# Nanobody variants against a DUF2384 domain-containing protein

Target, a DUF2384 domain-containing protein from Pseudomonadota: MLKRAPRPTADRAKVLSQALSQVAGRLEIGPTEIGQIVGVSQPTASRLLHGSYNLKETGKEWELSTHLVRLYRSLFSLVGGDEALARGWLRSANDAFFGQRPIDVIKRIDGLLNVCDYLDTHRARV

Starting nanobody, numbered sequentially: DVQLQASGGGSVQAGGSLRLSCVASQNISDFFFVGWYRQVPGSQRERVALILDNTIYYAGSVEGRFTISRDNAKNSIYLQMNNLKPEDSAVYYCRAKDLKDYWGQGTQVTVSS

A model of the two together, with the target as the first chain:
């Protein structure tokens, strides 16, 4: 009856890939847009969202996916757990982003980081 | 802590109008979202109208009849309700949220046929 600790690298890849898939589902972001946000092809994004591909820790795709998961967690907290409001916020033109929709802004690397920082600034107020 | 005081409810006939007010005890101009919910006995609170960051959300059932606004100088949030219907009868609660979630005590709206 010997139990061993989970292997860190394989477990992290699976955990982030599952988190990204859940975020995509909750925000209703499809494979085409996921690929644009995290820097993978649409077929790779489709496999990732269906659970037949895991992100690799050595790529930019990992870093961008981590930021998208952070974005979701910040947004979910700010809307009080209301996922319909989170989806609406992402798709509404917003003066903080010069009239652009956040869902479009996050398709650029700098835009993704800026939206994360914007949401984190709201969470840091008090 | 922030305290929210809701007022402006009452009884009106169908087709009438009411204006709800919610006054905050502190500055809430930078809160991520503020707005109005309503609840009938035996049901969950439902969204009515929200100012979410820089955008406004209305429930489909109140579209074109209700208008949310805010006056940051008065720390107040308003809900103008026009063309009221009996199904709008409920307790209306204002809400303001940043990291913490603040609710007003509610104000009763009763719309008779």
């Amino acid at each position: 009856m010997l139990k061993r600790a989970p292997r860190p690298t394989a477990d992290r890849a699976k955990v982030l890939s599952q988190a990204l898939s859940q975020v995509a589902g909750r925000l209703e972001i499809g494979p085409t847009e996921i690929g644009q946000i995290v820097g993978v092809s649409q077929p790779t994004a489709s496999r990732l969202l269906h659970g037949s591909y895991n992100l690799k820790e050595t790529g930019k795709e990992w870093e961008l996916s981590t930021h998208l998961v952070r974005l979701y967690r910040s947004l979910f907290s700010l809307v009080g757990g209301d996922e319909a409001l989170a989806r609406g916020w992402l798709r509404s033109a917003n003066d903080a982003f010069f009239g652009q929709r956040p869902i479009d802004v996050i398709k650029r690397i700098d835009g993704l980081l800026n939206v994360c920082d914007y949401l984190d600034t709201h969470r840091a107020r008090v | 802590d922030v305290q929210l005081q809701a007022s402006g409810g009452g009884s009106v006939q169908a087709g009438g109008s009411l204006r709800l007010s919610c006054v905050a005890s502190q500055n809430i101009s930078d809160f991520f979202f503020v707005g109005w919910y309503r609840q009938v006995p035996g049901s969950q609170r439902e969204r009515v109208a929200l100012i979410l960051d820089n955008t406004i959300y209305y429930a489909g059932s109140v579209e074109g009849r209700f208008t949310i606004s805010r006056d940051n100088a008065k720390n107040s949030i308003y809900l103008q309700m026009n063309n009221l219907k009996p199904e709008d009868s409920a307790v209306y609660y204002c809400r303001a949220k940043d990291l913490k979630d603040y609710w007003g005590q509610g104000t009763q709206v009763t719309v008779s046929s």

All structures and outcomes below were predicted rather than measured, and real binding may differ.

## The CDR1 and CDR2 contacts

Computationally, the binder carrying F32Y+D53S+N54R bound far less favorably than the starting design. Originally, binder F32 sat among target L75, L78, W89, L119 and H122. Binder D53 hydrogen-bonded to target W89, N94 and Y118, and binder N54 to target N94. The variant could not be placed reliably, so its contacts were unknown, but a hydroxyl may have suited the largely hydrophobic pocket poorly.

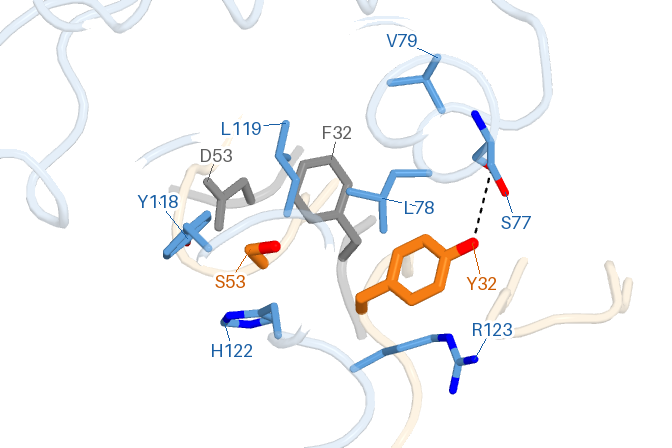
F32Y+D53S near target L78, Y118 and H122, with old side chains gray, new ones orange and target residues blue. Here and below, any dashes link polar atoms that lie close in one sampled model; the text counts only contacts that most of the models share.

T55R+K100R seemed to hurt predicted binding severely. Binder R55 lay against target S92, as threonine had, and position 100 made no lasting contact with either side chain. Binder Y57 gained a hydrogen bond to target S92, while binder N54 lost its bond to target N94. The long, charged arginine may have disturbed CDR2, but these shifts hardly explained so large a loss.

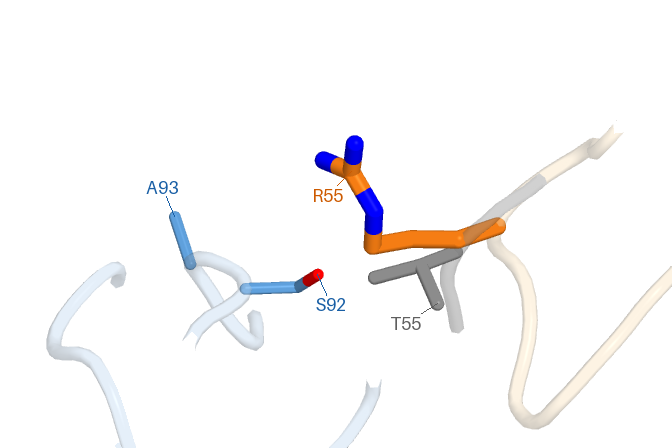
T55R beside target S92 and A93.

With F33V+L52Y+D53N, the complex was expected to be much less stable. Binder F33 had touched target V79, and binder L52 had rested on target L85 and W89. No dependable arrangement emerged for the variant. Tyrosine may have crowded that surface, or asparagine, which replaces an acceptor oxygen with a donor group, may have upset the hydrogen bonds at position 53.

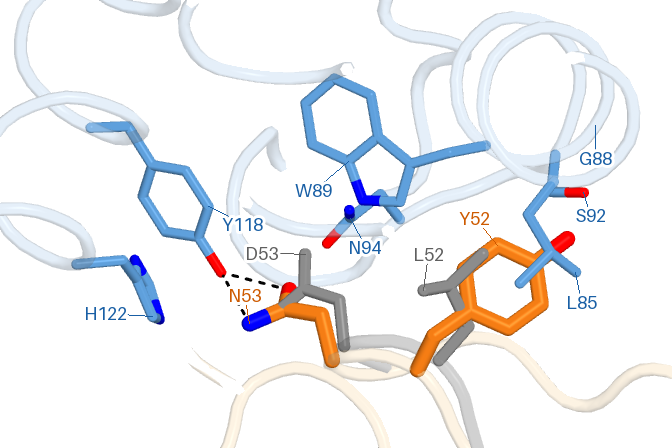
D53N+L52Y near target L85, W89, N94 and Y118.

The binder carrying F32V+L50D+D98W was computed to bind far more weakly than the running best, and its position on the target was uncertain. Valine shortened the pocket-filling side chain, aspartate put a charge where binder L50 had met target L85, and tryptophan added bulk where binder D98 had grazed target L78 and V126. Any of these could have been responsible.

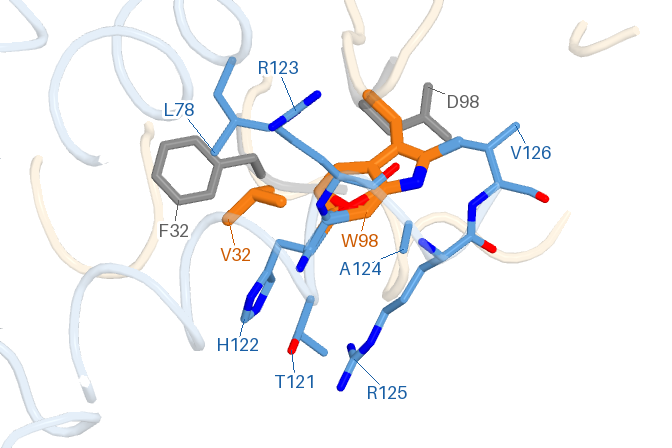
F32V+D98W near target L78, H122 and V126.

L50N+L52G+N54Q appeared very damaging to modelled binding, so the starting design remained the running best. The variant, which found no clear placement, removed both binder leucines covering target L85 and lengthened the amide that had bonded to target N94. Loss of hydrophobic cover was a plausible cause.

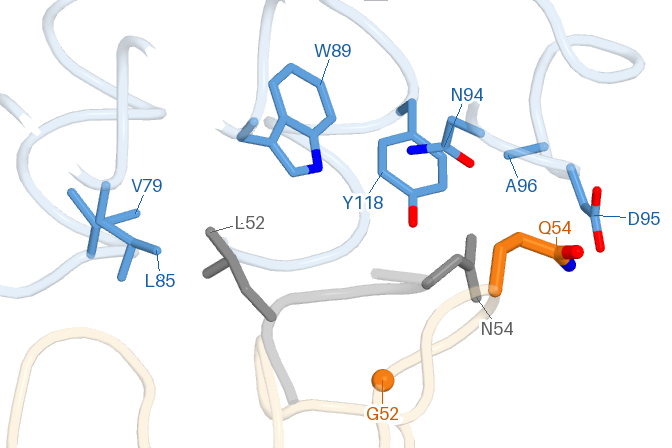
N54Q+L52G near target L85, W89 and N94.

## The target's C-terminal end and the neighboring pocket

Once the binder acquired D98S+L99S, the complex was predicted to be more stable, and this variant became the running best. Binder S99 kept leucine's contact with target R123 and added hydrogen bonds to the backbone of target R125 and V126. Binder S98, like the aspartate before it, touched the target only lightly. Small polar side chains may have suited this exposed backbone, outweighing the loss of binder D30's backbone bond to target R125 and binder R47's packing against target D82.

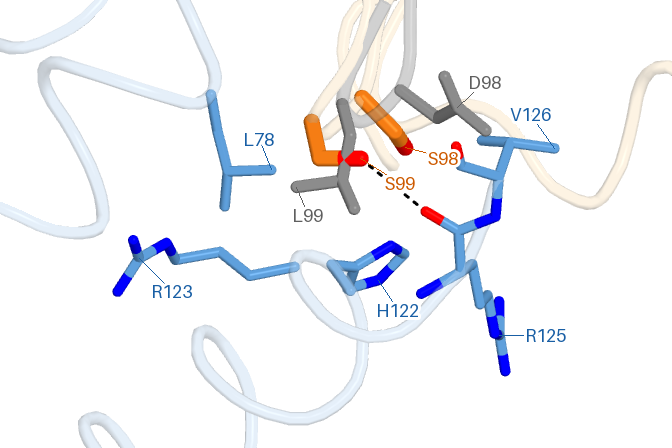
D98S+L99S near target H122, R123, R125 and V126.

In the model, the binder carrying F32S+K100I compared very unfavorably with the new running best and had no trustworthy bound position. Binder K100 had merely brushed target V126, whereas binder F32 had filled the pocket around target L78, W89 and L119. Replacing that ring with a small polar group was the likelier cause.

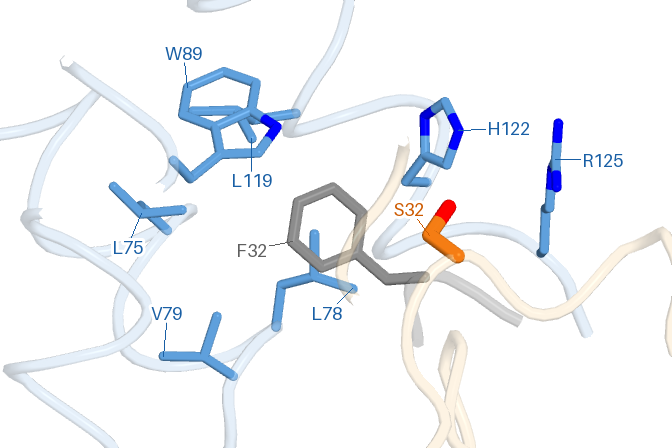
F32S among target L75, L78, W89, L119 and H122.

F31W+K97H seemed to weaken predicted binding. Binder H97 preserved lysine's hydrogen bond to the target S77 backbone and its contacts with target L78 and G80. Binder W31, however, lost phenylalanine's contact with target V126, and binder S99 lost its bond to target R125. A looser hold on the target's tail may have outweighed gains elsewhere, including the restored bond from binder D30 to target R125.

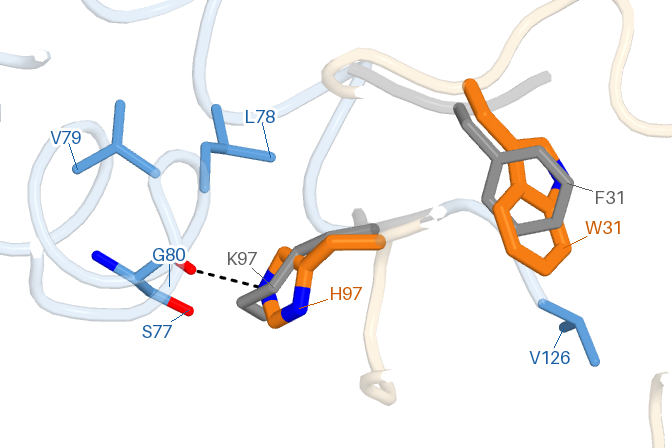
F31W+K97H near target S77, L78, G80 and V126.

With F32Y+N54R, the computed complex was much less stable, and its geometry was unresolved. The changes again altered the binder's pocket ring and its link to target N94, this time with binder D53 intact. The pair was therefore damaging without D53S, although the added hydroxyl and the arginine could not be judged separately.

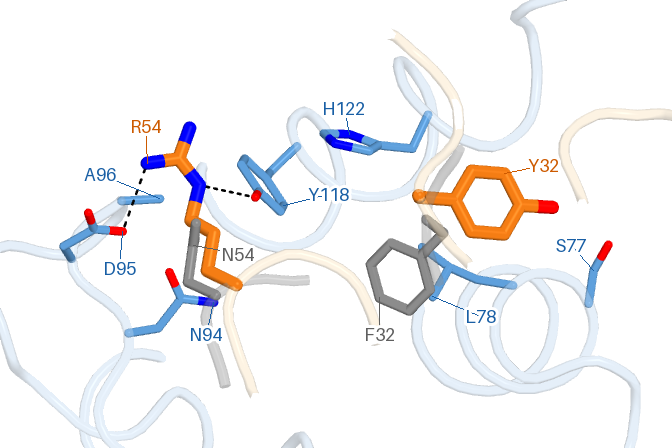
F32Y+N54R near target L78, N94, Y118 and H122.

Computationally, the binder carrying D30S+T55R+S99F bound much worse than the running best. Binder F99 still met target R123 but lacked serine's bonds to the backbone of target R125 and V126. Binder R55 gained a hydrogen bond to target S92, and position 30 remained peripheral. The bulky ring at 99 was one possible cause, and T55R, again part of a large loss, was another.

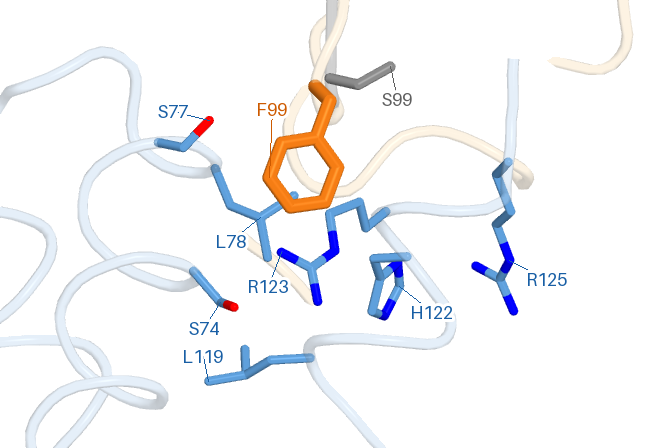
S99F near target L78, H122, R123 and R125.

## The surfaces around target V79 and S92

F33L+N54G+K97L seemed to help predicted binding, and all three changes joined D98S+L99S in the running best. Binder L97 gave up lysine's bond to the target S77 backbone and lay against target L78 and V79, a reasonable match for a nonpolar side chain. Binder L33 lost the contact with target V79, and binder G54 no longer reached target N94. Meanwhile, binder L52 gained contact with target V79, and binder Y57 hydrogen-bonded to target S92 and the G88 backbone. The smaller side chains may have let CDR2 settle differently, but no single change could be credited.

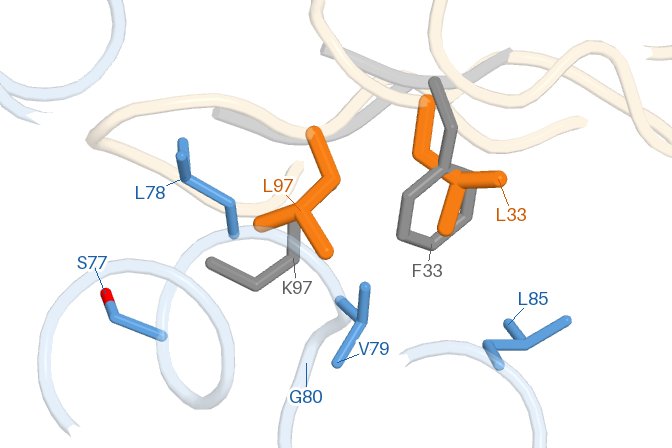
F33L+K97L near target L78, V79 and L85.

After D30N+T55I+K100G, the complex was expected to be about as stable as before, and the changes were not kept. Binder I55 retained the contact with target S92, perhaps because isoleucine is branched like threonine. Binder N30 leaned on target R125, while binder G100 lost a faint contact with target V126. Binder Y57's bond to target S92 also disappeared, without evident net cost.

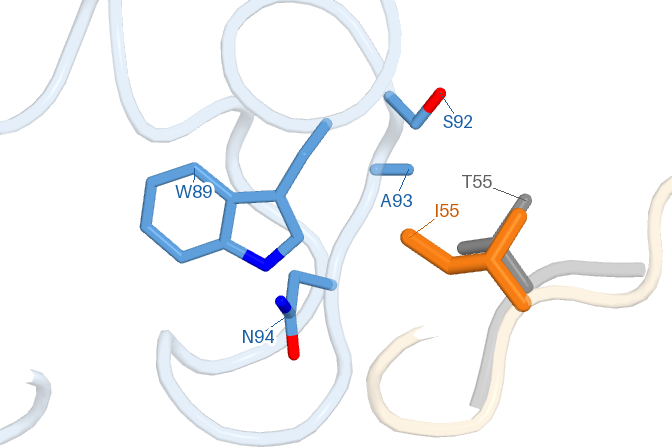
T55I near target W89, S92 and N94.

The binder carrying D30T+D53T+L97P was predicted to bind far less well than the running best. Binder T53 kept the hydrogen bond to target Y118 but lost those to target W89 and N94, suggesting that a hydroxyl could not replace the carboxylate. Binder P97 touched target G80 instead of L78 and V79, and binder Y57 lost its hydrogen bonds. Position 30 stayed marginal and probably mattered least.

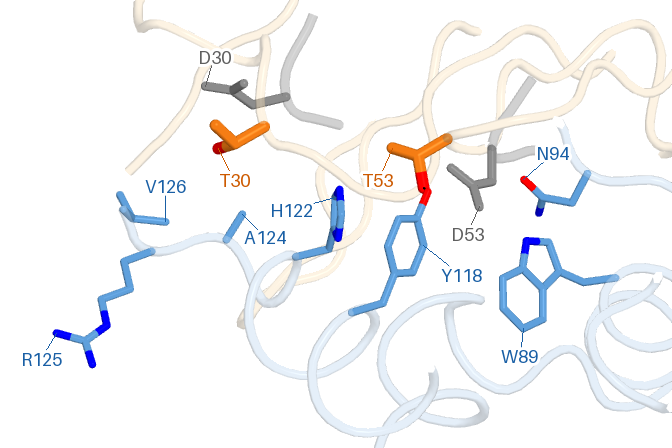
D30T+D53T near target W89, N94, Y118 and H122.

## The pocket and rim around target H122

L97F+S98Y appeared to reduce modelled binding sharply. Binder Y98 kept serine's bond to the target H122 backbone, added one to the target R125 backbone and pressed against target H122, R125 and V126. However, binder F97 exchanged target V79 for G80, and binder S99 lost contact with target R123. The added contacts did not account for the outcome, though two large rings may have displaced CDR3.

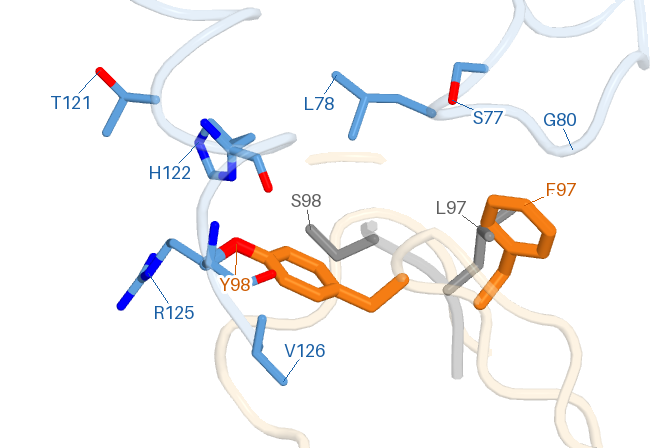
L97F+S98Y near target L78, G80, H122 and R125.

With F32L+T55Q, the predicted complex became much less stable. Binder L32 still touched target L78 and H122 but no longer reached target L75, W89 or L119. Binder Q55 stayed against target S92 and added a hydrogen bond to the target A93 backbone. An underfilled pocket was the clearest explanation, although the longer side chain at 55 may have contributed.

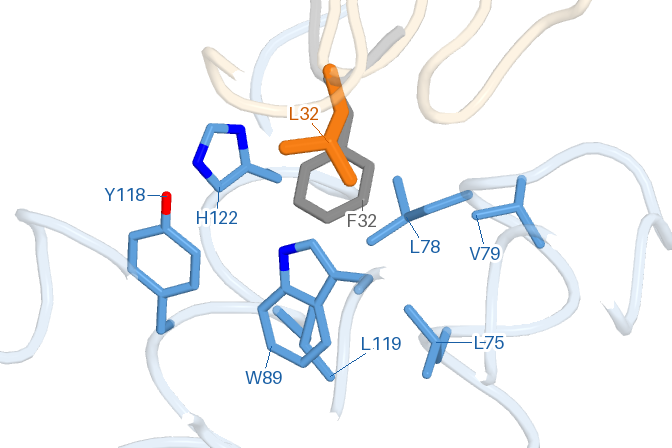
F32L among target L75, L78, W89, L119 and H122.

Computationally, the binder carrying F32L+Y57I+S99R bound less favorably than the running best. Binder L32 lost the same pocket contacts. Binder I57 only skimmed target L85, without tyrosine's bonds to target G88 and S92, and binder R99 kept contact with target R123 but lost the bonds to the tail's backbone. The contacts did not show why this decline was smaller than the preceding one.

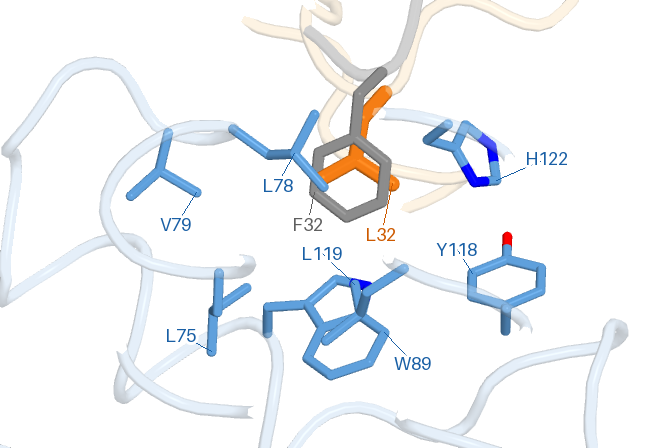
F32L with target L78, V79, W89, Y118 and H122 around it.

D30S+S99A seemed to matter little for predicted binding, and the running best was retained. Binder S30, like aspartate, only grazed target H122, R125 and V126. Binder A99 stayed against target R123 without serine's hydrogen bonds. Those bonds thus appeared dispensable, and the earlier gain from D98S+L99S may have owed more to smaller side chains or to removing the charge at 98.

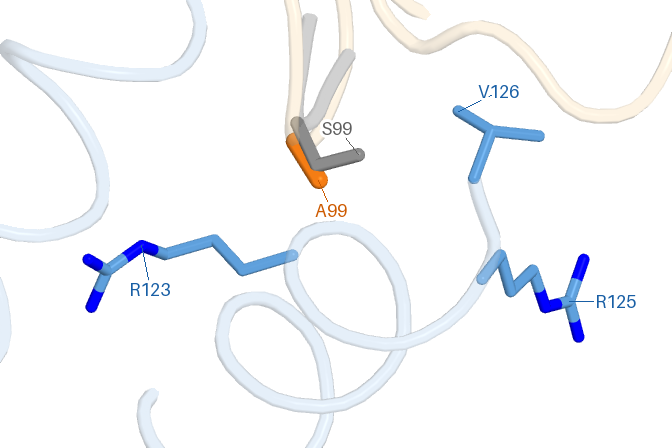
S99A beside target R123, R125 and V126.

## The whole interface

The best design carried F33L+N54G+K97L+D98S+S99 in place of L99, and was predicted to bind far better than the start, with a confidently modelled interface.

Final sequence: DVQLQASGGGSVQAGGSLRLSCVASQNISDFFLVGWYRQVPGSQRERVALILDGTIYYAGSVEGRFTISRDNAKNSIYLQMNNLKPEDSAVYYCRALSSKDYWGQGTQVTVSS

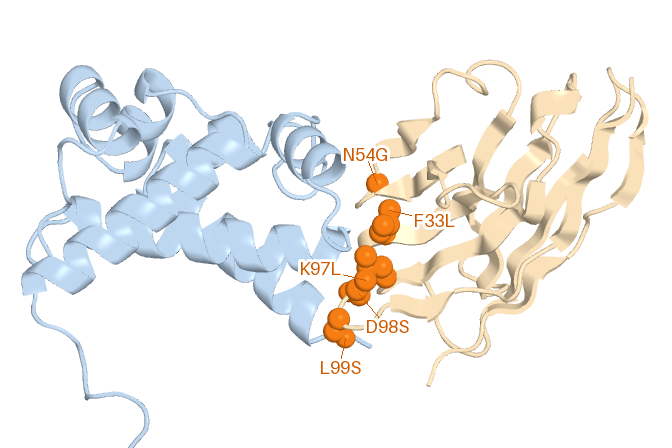
The final complex, with the target pale blue, the binder pale orange and the side chains that differ from the start as orange spheres.

The predictions favored a binder with phenylalanine at 32, filling the pocket of target L75, L78, W89, L119 and H122, and aspartate at 53, bonding to target W89, N94 and Y118. Around these, binder leucines at 50, 52 and 97 covered the hydrophobic surface of target L78, V79, L85 and W89. Binder Y57 bonded to target G88 and S92, binder R47 formed a salt bridge with target D82, and binder F31 touched target V126. Near the target's tail, small binder residues were preferred: serine at 98, and serine or alanine at 99. Binder positions 30 and 100 tolerated some variation.

The predictions disfavored variants that replaced binder F32 or D53, made position 50 polar, replaced L52, put a long polar side chain at 55, or introduced rings at 97 to 99. Because every variant combined changes, each preference for a single position remained an inference.